The target is haloacid dehalogenase from Prolixibacteraceae, and the sequence shown may be only one domain of it.

Target sequence: MSKSVLIFDLDNTIYPVSSIAEKLFEKLYAVIEKSGEYKGDFEAVKLEIQRTPFQKVAGAFSFSEQLLKDCMEVHINLTYDDPMQYFPDYELVRKLPQTKFLVTSGFSKLQHSKIDNLGIRNDFKEIVILDLQQSNETKKDIFKRLLEKYKLPKDEILIVGDDIKSEIQAGKELGIDTVIYDRLEKYTDLNFANKIDNFEELTKFL

Starting binder sequence: MKKKISFMELQLIFFKYLKANPDFKGGNEEDFKRVLVKLKKKYGPEKKLLKRLLRLFGFDYEEFEEEIEEIEEEEE

Folding the sequences together gives this model.
Amino acid sequence: MSKSVLIFDLDNTIYPVSSIAEKLFEKLYAVIEKSGEYKGDFEAVKLEIQRTPFQKVAGAFSFSEQLLKDCMEVHINLTYDDPMQYFPDYELVRKLPQTKFLVTSGFSKLQHSKIDNLGIRNDFKEIVILDLQQSNETKKDIFKRLLEKYKLPKDEILIVGDDIKSEIQAGKELGIDTVIYDRLEKYTDLNFANKIDNFEELTKFL
Amino acid sequence: MKKKISFMELQLIFFKYLKANPDFKGGNEEDFKRVLVKLKKKYGPEKKLLKRLLRLFGFDYEEFEEEIEEIEEEEE
């Protein structure tokens, strides 16, 4: 079966989040530290923010209502303006003839700044950002909408992402073929027929 | 009178309920369930907003839905 359409995730699929994580959250950390309106150790708060959804961290460390509001304002207005680099093998993807879409979860302003900073905006026919502060949609809803908008045949679409619980699951539920990009070796102990470690292997699924 | 709650308002009210709960254990799953039921009863937010709230906090709505409905039935 020949694939004519590719749908990509952004974070940890096109670029490694770890390459920007520390600097990305500096503004947020400064607001939290200056406020002091939380319980527990500031260093523990910072560590937890890097691995846990923010609102859950705010609850666990008993953030004041005002601190929560201030942190949400930081997140909504956050951009990443320092140099970013995508995974080197993404260059192979850029050369592929398939029509490409980008579907990514995150704060809208931040995700757009990453896309512009990486210089990849023009690689995609459409970019959709799933921002839970602005939308009730799921990735499944977005995929359905793209299929309908562009009259895309399901059997010609390949969804590529790094997280089995997000875009991969949504693709499976819709009967759309998926590939797990496991460059970061999150699933080395699991045997997935559709797992790749680099984009050279992607051609096997096209 | 119907009052429409924005998602931001829902988050803040939910957070306020969590902090006021004497059994609150720092946002664990049981605390979230109890508070969610109270919030649902008091404000009647749309189901899609409740689903969105749970996803934001990293919880799976499908795991919660059946249990939440059981709690609601018991408290009637």
């Amino acid at each position: 079966m020949s694939k004519s359409v590719l749908i990509f995730d952004l974070d940890n699929t096109i670029y490694p989040v770890s390459s920007i994580a520390e600097k990305l959250f500096e503004k947020l950390y400064a607001v939290i530290e200056k406020s002091g309106e939380y319980k527990g150790d500031f260093e523990a708060v910072k560590l937890e923010i890097q691995r846990t959804p923010f609102q859950k961290v705010a609850g666990a460390f008993s953030f004041s209502e005002q601190l929560l509001k201030d942190c949400m304002e930081v997140h909504i207005n956050l951009t990443y303006d320092d140099p970013m680099q995508y995974f080197p093998d993404y260059e192979l993807v850029r050369k592929l003839p398939q029509t490409k879409f980008l579907v990514t979860s995150g704060f809208s302003k931040l995700q757009h700044s990453k896309i512009d900073n990486l210089g990849i905006r023009n690689d995609f026919k459409e970019i959709v950002i799933l921002d839970l502060q602005q939308s009730n949609e799921t990735k499944k809803d977005i995929f359905k909408r793209l299929l309908e908008k562009y009259k895309l045949p399901k059997d010609e679409i390949l969804i590529v992402g790094d997280d089995i619980k997000s875009e991969i699951q949504a693709g499976k539920e819709l009967g759309i073929d998926t590939v797990i990009y496991d460059r970061l070796e999150k699933y080395t102990d699991l045997n997935f027929a559709n797992k790749i470690d680099n984009f050279e292997e992607l051609t096997k699924f096209l | 009178m119907k009052k429409k709650i924005s998602f931001m308002e829902l988050q803040l009210i939910f957070f306020k309920y969590l902090k006021a709960n004497p059994d609150f254990k720092g946002g664990n799953e049981e605390d979230f369930k109890r508070v969610l039921v109270k919030l649902k009863k008091k404000y009647g937010p749309e189901k899609k907003l409740l689903k969105r709230l749970l996803r934001l906090f990293g919880f799976d709505y499908e795991e919660f839905e059946e249990e939440i409905e059981e709690i609601e039935e018991e408290e009637e």

Every structure and every effect on binding described here was computed, by a structure prediction model that also judged the interface, and none was measured, so whether any of these designs really binds is unknown.

In the first trial, the starting design was the template, meaning the best design so far, against which each new variant was compared. Binding verdict, F7L with K19I in the binder: worsened, as predicted. Both positions lie on the binder's helix 1. In the template, Phe7 only grazed Leu132 and Gln133 of the target, while Lys19 hydrogen-bonded to the backbone of the target's Phe63. The variant's placement on the target was too uncertain for its new contacts to be read, so the cause stayed open. The template was unchanged.

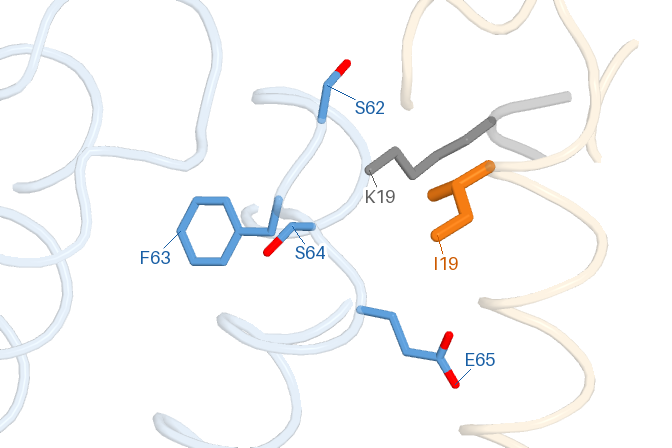
K19I in the binder, with the old side chain in gray, the new one in orange and the target's Ser62, Phe63, Ser64 and Glu65 in blue. These views use one predicted model apiece and draw its polar contacts as dashes; the text counts only contacts that most of the models share.

In trial 2, introducing K19S and K48R into the binder lowered its predicted affinity for the target. Lys19 again gave up its place beside the target's Phe63, this time to a short polar side chain. Lys48, on the binder's helix 3, had packed against the target's Asn136, and arginine kept its positive charge. Once more the model did not settle on a reliable placement, so neither mutation could be singled out, and the template stood.

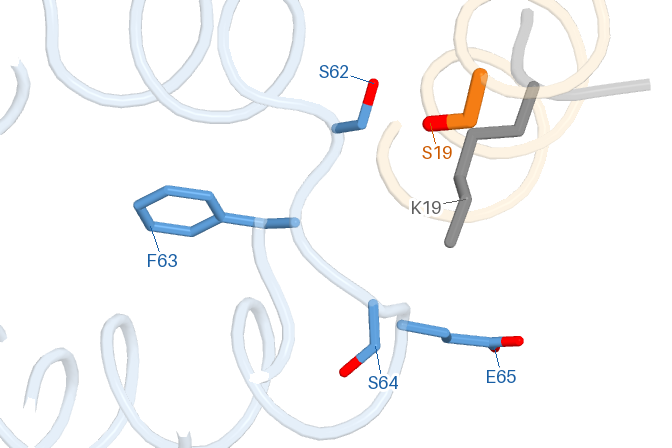
K19S in the binder, with the target's Ser62, Phe63, Ser64 and Glu65.

In trial 3, L18F and K19Y in the binder were expected to lower affinity for the target. Leu18, next to Lys19 on helix 1, had no lasting contact with the target in the template, whereas Lys19 had its hydrogen bond to the Phe63 backbone. Both replacements were large and aromatic. Extra bulk at these neighboring positions may have been hard to accommodate, but the predicted pose was too doubtful to show it. The template did not change.

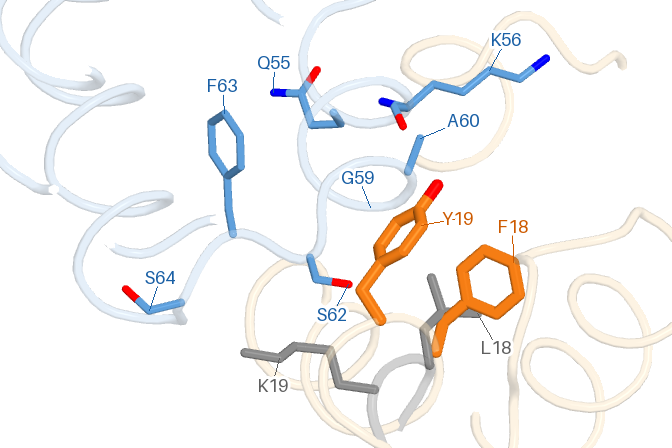
K19Y and L18F in the binder, laid onto the earlier design's pose, with the target's Gln55, Lys56, Gly59, Ala60, Ser62, Phe63 and Ser64.

In trial 4, per the model, F32Y probably enhanced recognition of the target. This mutation was made alone, so the gain belonged to it. Phe32, on the binder's helix 2, had made no steady contact with the target; Tyr32 packed against the target's Lys56. A plausible reason is that tyrosine offers both an aromatic ring and a polar hydroxyl, a good match for a long side chain ending in a charge. F32Y was carried forward in the new template.

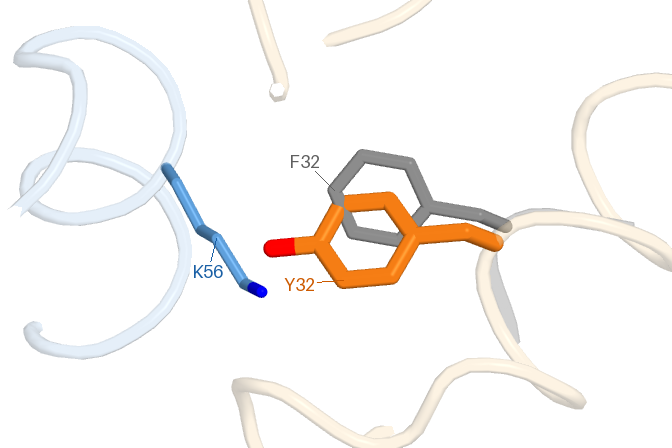
F32Y in the binder, with the target's Lys56.

Trial 5 changed three positions. Binding verdict, F7S, K48Q and L56Y in the binder: sharply worsened, by prediction. In the template, Phe7 grazed the target's Leu132 and Gln133, Lys48 packed on Asn136, and Leu56, on helix 3, packed on Gln55 and Leu132. Serine removed the ring at 7, glutamine removed the charge at 48, and tyrosine added bulk at 56. The new contacts could not be trusted, so the large loss could not be divided among them. The template remained as it was.

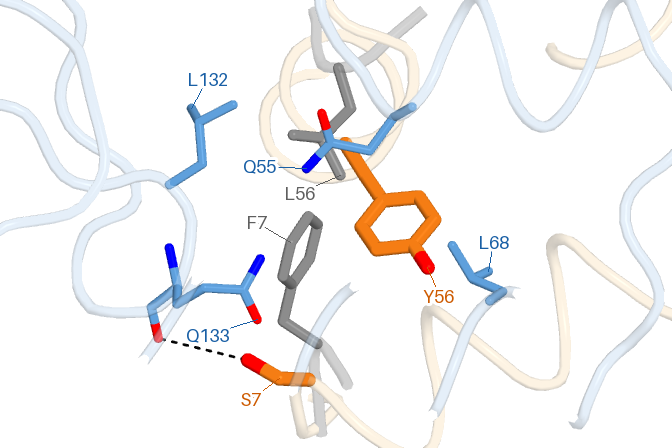
L56Y and F7S in the binder, with the target's Gln55, Leu68, Leu132 and Gln133.

In trial 6, introducing F15P and R52K into the binder kept its predicted affinity for the target about the same. On helix 1, Phe15 had packed on the target's Ala58, Gly59, Phe63, Glu65 and Leu68; Pro15 kept only Ala58 and Leu68. On helix 3, Lys52 preserved much of Arg52's work, including hydrogen bonds to the backbone of Leu132 and Ser135 and to Asn136, but lost the one to the Gln133 backbone. Lys19's bond to Phe63 also disappeared, while the binder's Asn21 gained a backbone-to-backbone bond with Ala60. The shared positive charge of lysine and arginine may explain why position 52 tolerated the exchange. With no improvement, neither mutation was kept.

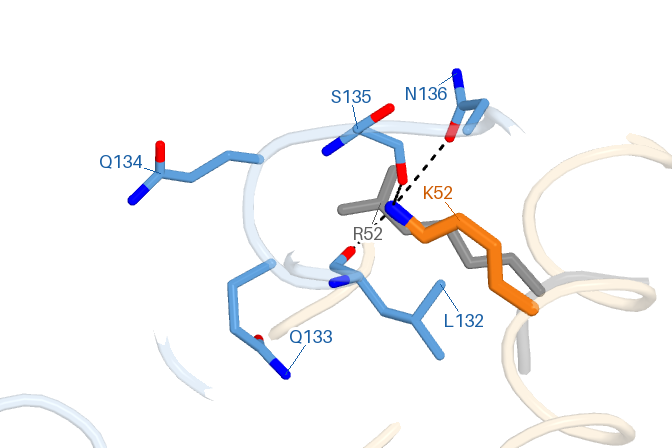
R52K in the binder, with the target's Leu132, Gln133, Gln134, Ser135 and Asn136.

In trial 7, L12F and K16R in the binder were expected to raise affinity for the target. Both sit on helix 1. Leu12 had packed on the target's Leu68 and Lys69; Phe12 kept those contacts and also reached Glu65 and Met72. Lys16 had packed on Glu65, and Arg16 did so while forming a salt bridge with it. The contacts suggest that a broader nonpolar surface at 12 and a positive charge at 16 both suited this patch, though the trial did not separate their effects. Both mutations entered the template.

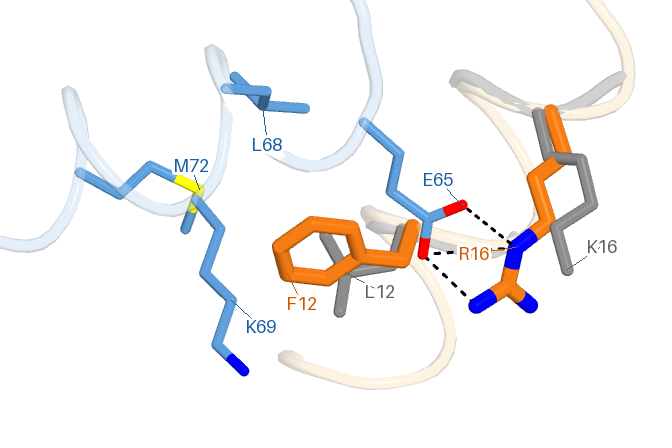
L12F and K16R in the binder, with the target's Glu65, Leu68, Lys69 and Met72.

In trial 8, per the model, Y32F and R55K together probably impaired recognition of the target. Phe32 merely grazed Lys56, where Tyr32 had packed firmly. On helix 3, Arg55 had packed on the target's Leu132 and hydrogen-bonded to the backbone of Asn136 and Glu137; Lys55 kept the packing but lost both bonds. The binder's Leu56 also lost its contact with Gln55. Since lysine is charged too, positive charge alone was probably not enough at 55. The template kept Tyr32 and Arg55.

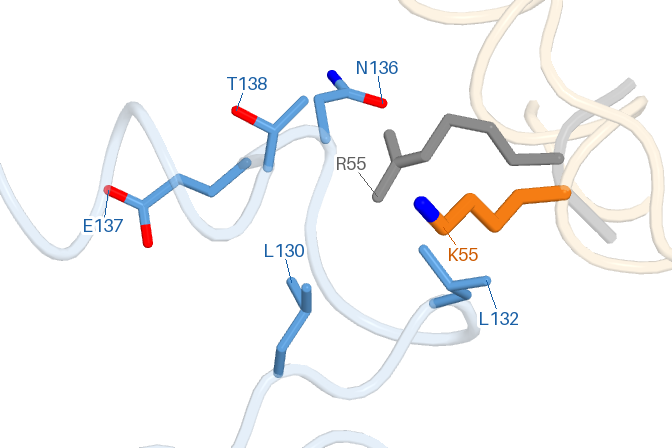
R55K in the binder, with the target's Leu130, Leu132, Asn136, Glu137 and Thr138.

Trial 9 again changed three positions. Binding verdict, F15T, K48R and L49F in the binder: sharply worsened, according to the prediction. Phe15 had packed on the target's Ala58, Phe63 and Leu68, Lys48 on Asn136, and Leu49, its helix 3 neighbor, had only brushed Asn136. Threonine is small and lacks a ring, yet proline, also without one, had been tolerated at 15 alongside R52K. With no dependable pose for the variant, the contacts did not explain the drop. The template was retained.

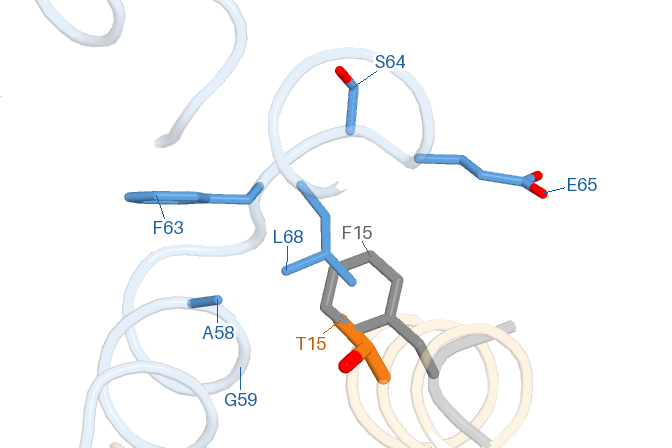
F15T in the binder, with the target's Ala58, Gly59, Phe63, Ser64, Glu65 and Leu68.

In trial 10, introducing L49N and F57L into the binder lowered its predicted affinity for the target. Leu57, on helix 3, still packed on the target's Gln55 and Lys56, as Phe57 had, and its backbone gained a hydrogen bond to Lys56. Asn49 lost the faint contact with Asn136, and the unchanged Arg52 lost its hydrogen bond to that same target residue. That lost polar contact may have outweighed the gain at 57, but the two mutations were not tested apart. Neither was carried forward.

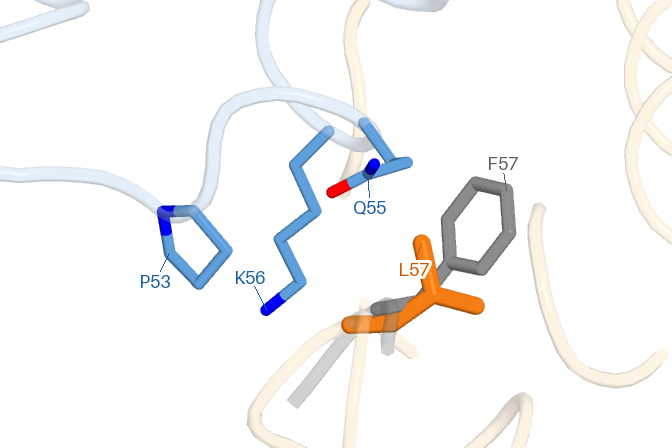
F57L in the binder, with the target's Pro53, Gln55 and Lys56.

In trial 11, F15H, F24Y and L56A in the binder were expected to raise affinity for the target. His15 kept Phe15's packing on the target's Ala58, Phe63 and Leu68 and added a hydrogen bond to the Phe63 backbone. In a loop, Tyr24 kept Phe24's contact with Gly59 and added a bond to the Ala60 backbone. Ala56, by contrast, only skimmed Pro53, Gln55 and Leu132. The likely benefit at 15 and 24 was a polar group added to an aromatic ring, although the share of each mutation was unknown. All three joined the template.

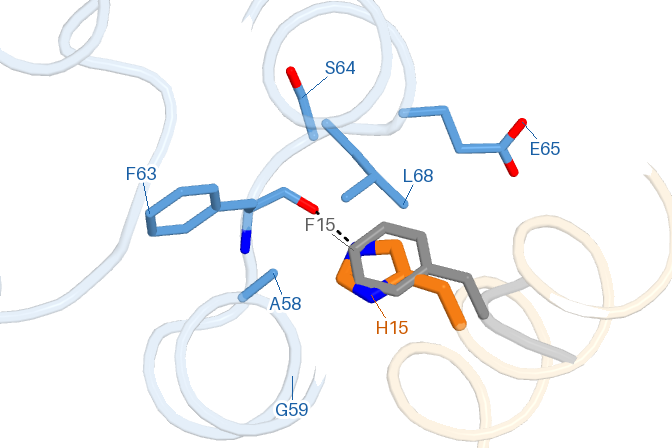
F15H in the binder, with the target's Ala58, Gly59, Phe63, Ser64, Glu65 and Leu68.

In trial 12, per the model, F12E and Y32E together probably impaired recognition of the target. Phe12 had packed on the target's Leu68 and Lys69; Glu12 barely met Lys69 and lost Leu68. Glu32 still packed on Lys56 and formed a salt bridge with it, so the change at 32 looked favorable by contacts alone. A charged side chain was probably a poor partner for nonpolar Leu68, and the new salt bridge did not make up the difference. The template kept both aromatic residues.

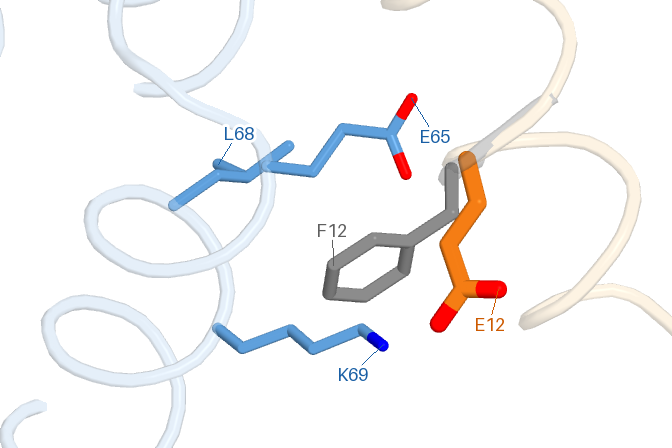
F12E in the binder, with the target's Glu65, Leu68 and Lys69.

Trial 13 changed two arginines on helix 3. Binding verdict, R52I and R55W in the binder: sharply worsened, in the model's estimate. Arg52 had hydrogen-bonded to the backbone of the target's Leu132, Gln133 and Ser135 and to Asn136, and Arg55 to the backbone of Asn136 and Glu137. The variant's own contacts were too uncertain to read. Even so, isoleucine's side chain cannot form hydrogen bonds, so the loss of Arg52's polar contacts probably contributed. Both arginines stayed in the template.

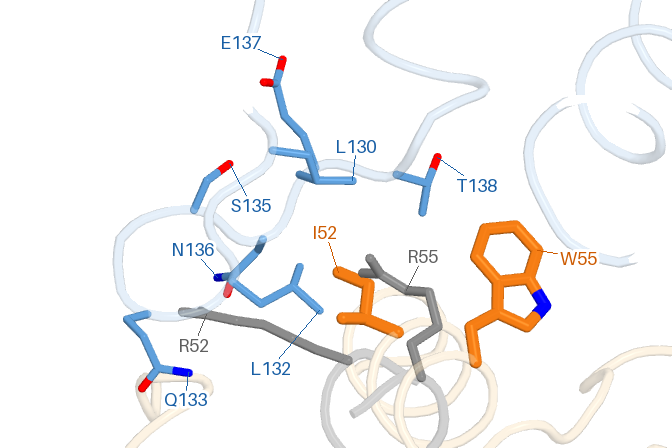
R52I and R55W in the binder, with the target's Leu130, Leu132, Gln133, Ser135, Asn136, Glu137 and Thr138.

In trial 14, introducing F12M and A56E into the binder greatly lowered its predicted affinity for the target. Met12 still packed on the target's Leu68 and Lys69 and added Glu65, while Glu56 packed on Gln55. The damage appeared elsewhere: His15 lost its packing on Phe63 and its bond to that residue's backbone, bonding to Gln55 instead, and Tyr32 lost Lys56. Those losses may account for the decline, but which mutation caused them was unclear. Phe12 and Ala56 remained in the template.

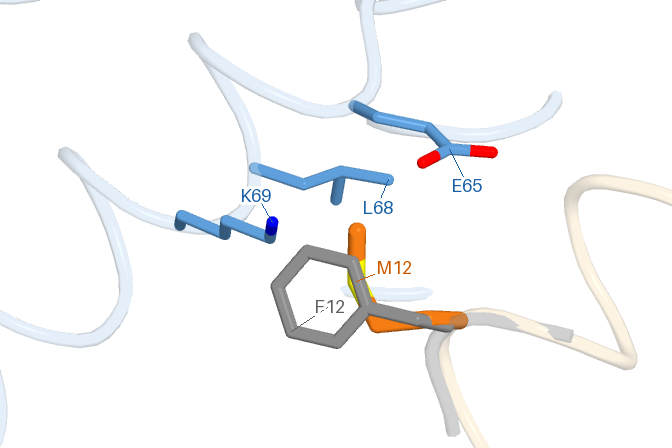
F12M in the binder, with the target's Glu65, Leu68 and Lys69.

In trial 15, K19I and F59Y in the binder were expected to raise affinity for the target. Lys19 had packed on the target's Ser62 and Phe63 and hydrogen-bonded to the Phe63 backbone; Ile19 kept only Ser62. In a loop, Tyr59 retained Phe59's packing on Lys56 and added a hydrogen bond to it. That new bond was the likelier source of the gain, though K19I was not tested alone. K19I had accompanied a worse result in trial 1, beside F7L and before His15 was present to bond to Phe63. Both mutations were carried forward.

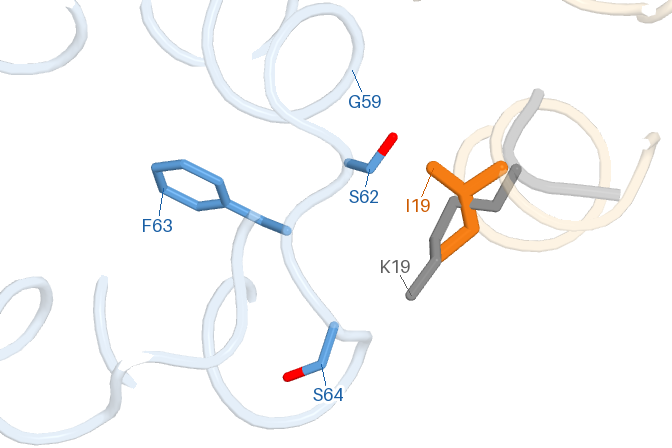
K19I in the binder, with the target's Gly59, Ser62, Phe63 and Ser64.

In trial 16, per the model, H15F and R55S together probably impaired recognition of the target, and severely. Phe15 packed more widely, touching the target's Gly59 and Glu65 as well as Ala58, Phe63 and Leu68, but lost the bond to the Phe63 backbone. Ser55 kept Leu132 but lost Thr138 and the bonds to the backbone of Asn136 and Glu137. Wider nonpolar contact probably could not replace the missing polar ones. The template kept His15 and Arg55.

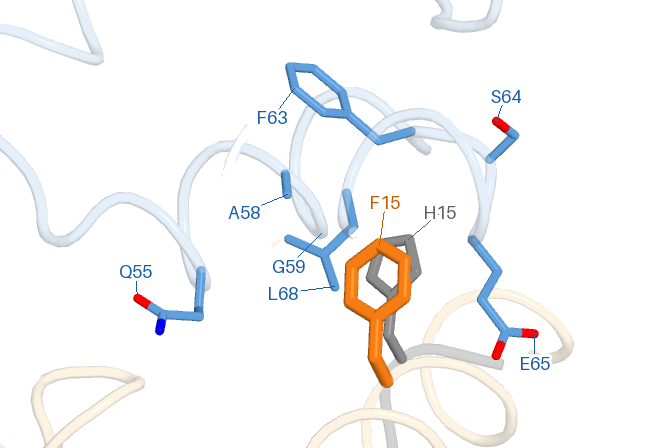
H15F in the binder, with the target's Gln55, Ala58, Gly59, Phe63, Ser64, Glu65 and Leu68.

The best design overall was therefore the one from trial 15, carrying L12F, F15H, K16R, K19I, F24Y, F32Y, L56A and F59Y. It was predicted to bind far better than the starting design, with a confidently modelled interface.

Final binder sequence: MKKKISFMELQFIFHRYLIANPDYKGGNEEDYKRVLVKLKKKYGPEKKLLKRLLRAFGYDYEEFEEEIEEIEEEEE

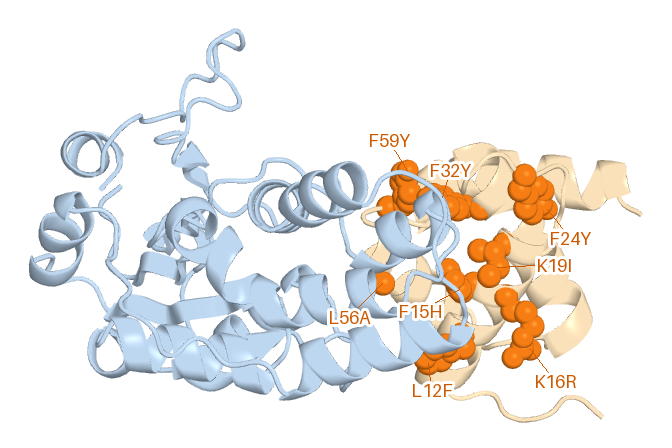
The whole final complex, with the target in pale blue, the binder in pale orange and the side chains that differ from the start as orange spheres.

Taken together, the predictions favored a binder that met this target with aromatic residues on helix 1 and arginines on helix 3. Position 12 favored a large nonpolar side chain against the target's Leu68 and Lys69: phenylalanine arrived with a gain, while glutamate and methionine each accompanied a loss. Position 15 favored histidine, which combined packing with a bond to the Phe63 backbone. Position 16 favored arginine, opposite Glu65.

On helix 3, Arg52 and Arg55 held the target's loop from Leu132 to Thr138 through hydrogen bonds, mostly to its backbone. Lysine was tolerated at 52 in one pairing, but every replacement tried at 55 came with a loss. Around the target's Lys56, tyrosine was favored at 32 and 59. The evidence was clearest at 32, where F32Y improved the prediction by itself.

Other lessons were less certain. Alanine at 56 came with a gain, and tyrosine and glutamate there with large losses, so a small residue seems the safer choice. Changes at 7, 48, 49 and 57 never accompanied an improvement, which favors leaving them alone, though none was tested singly. Position 19 depended on its surroundings: isoleucine appeared in both a worse and a better variant. What the predictions advise against is placing a charge against Leu68, giving up the arginine at 55, or trading polar contacts with the target's backbone for nonpolar bulk.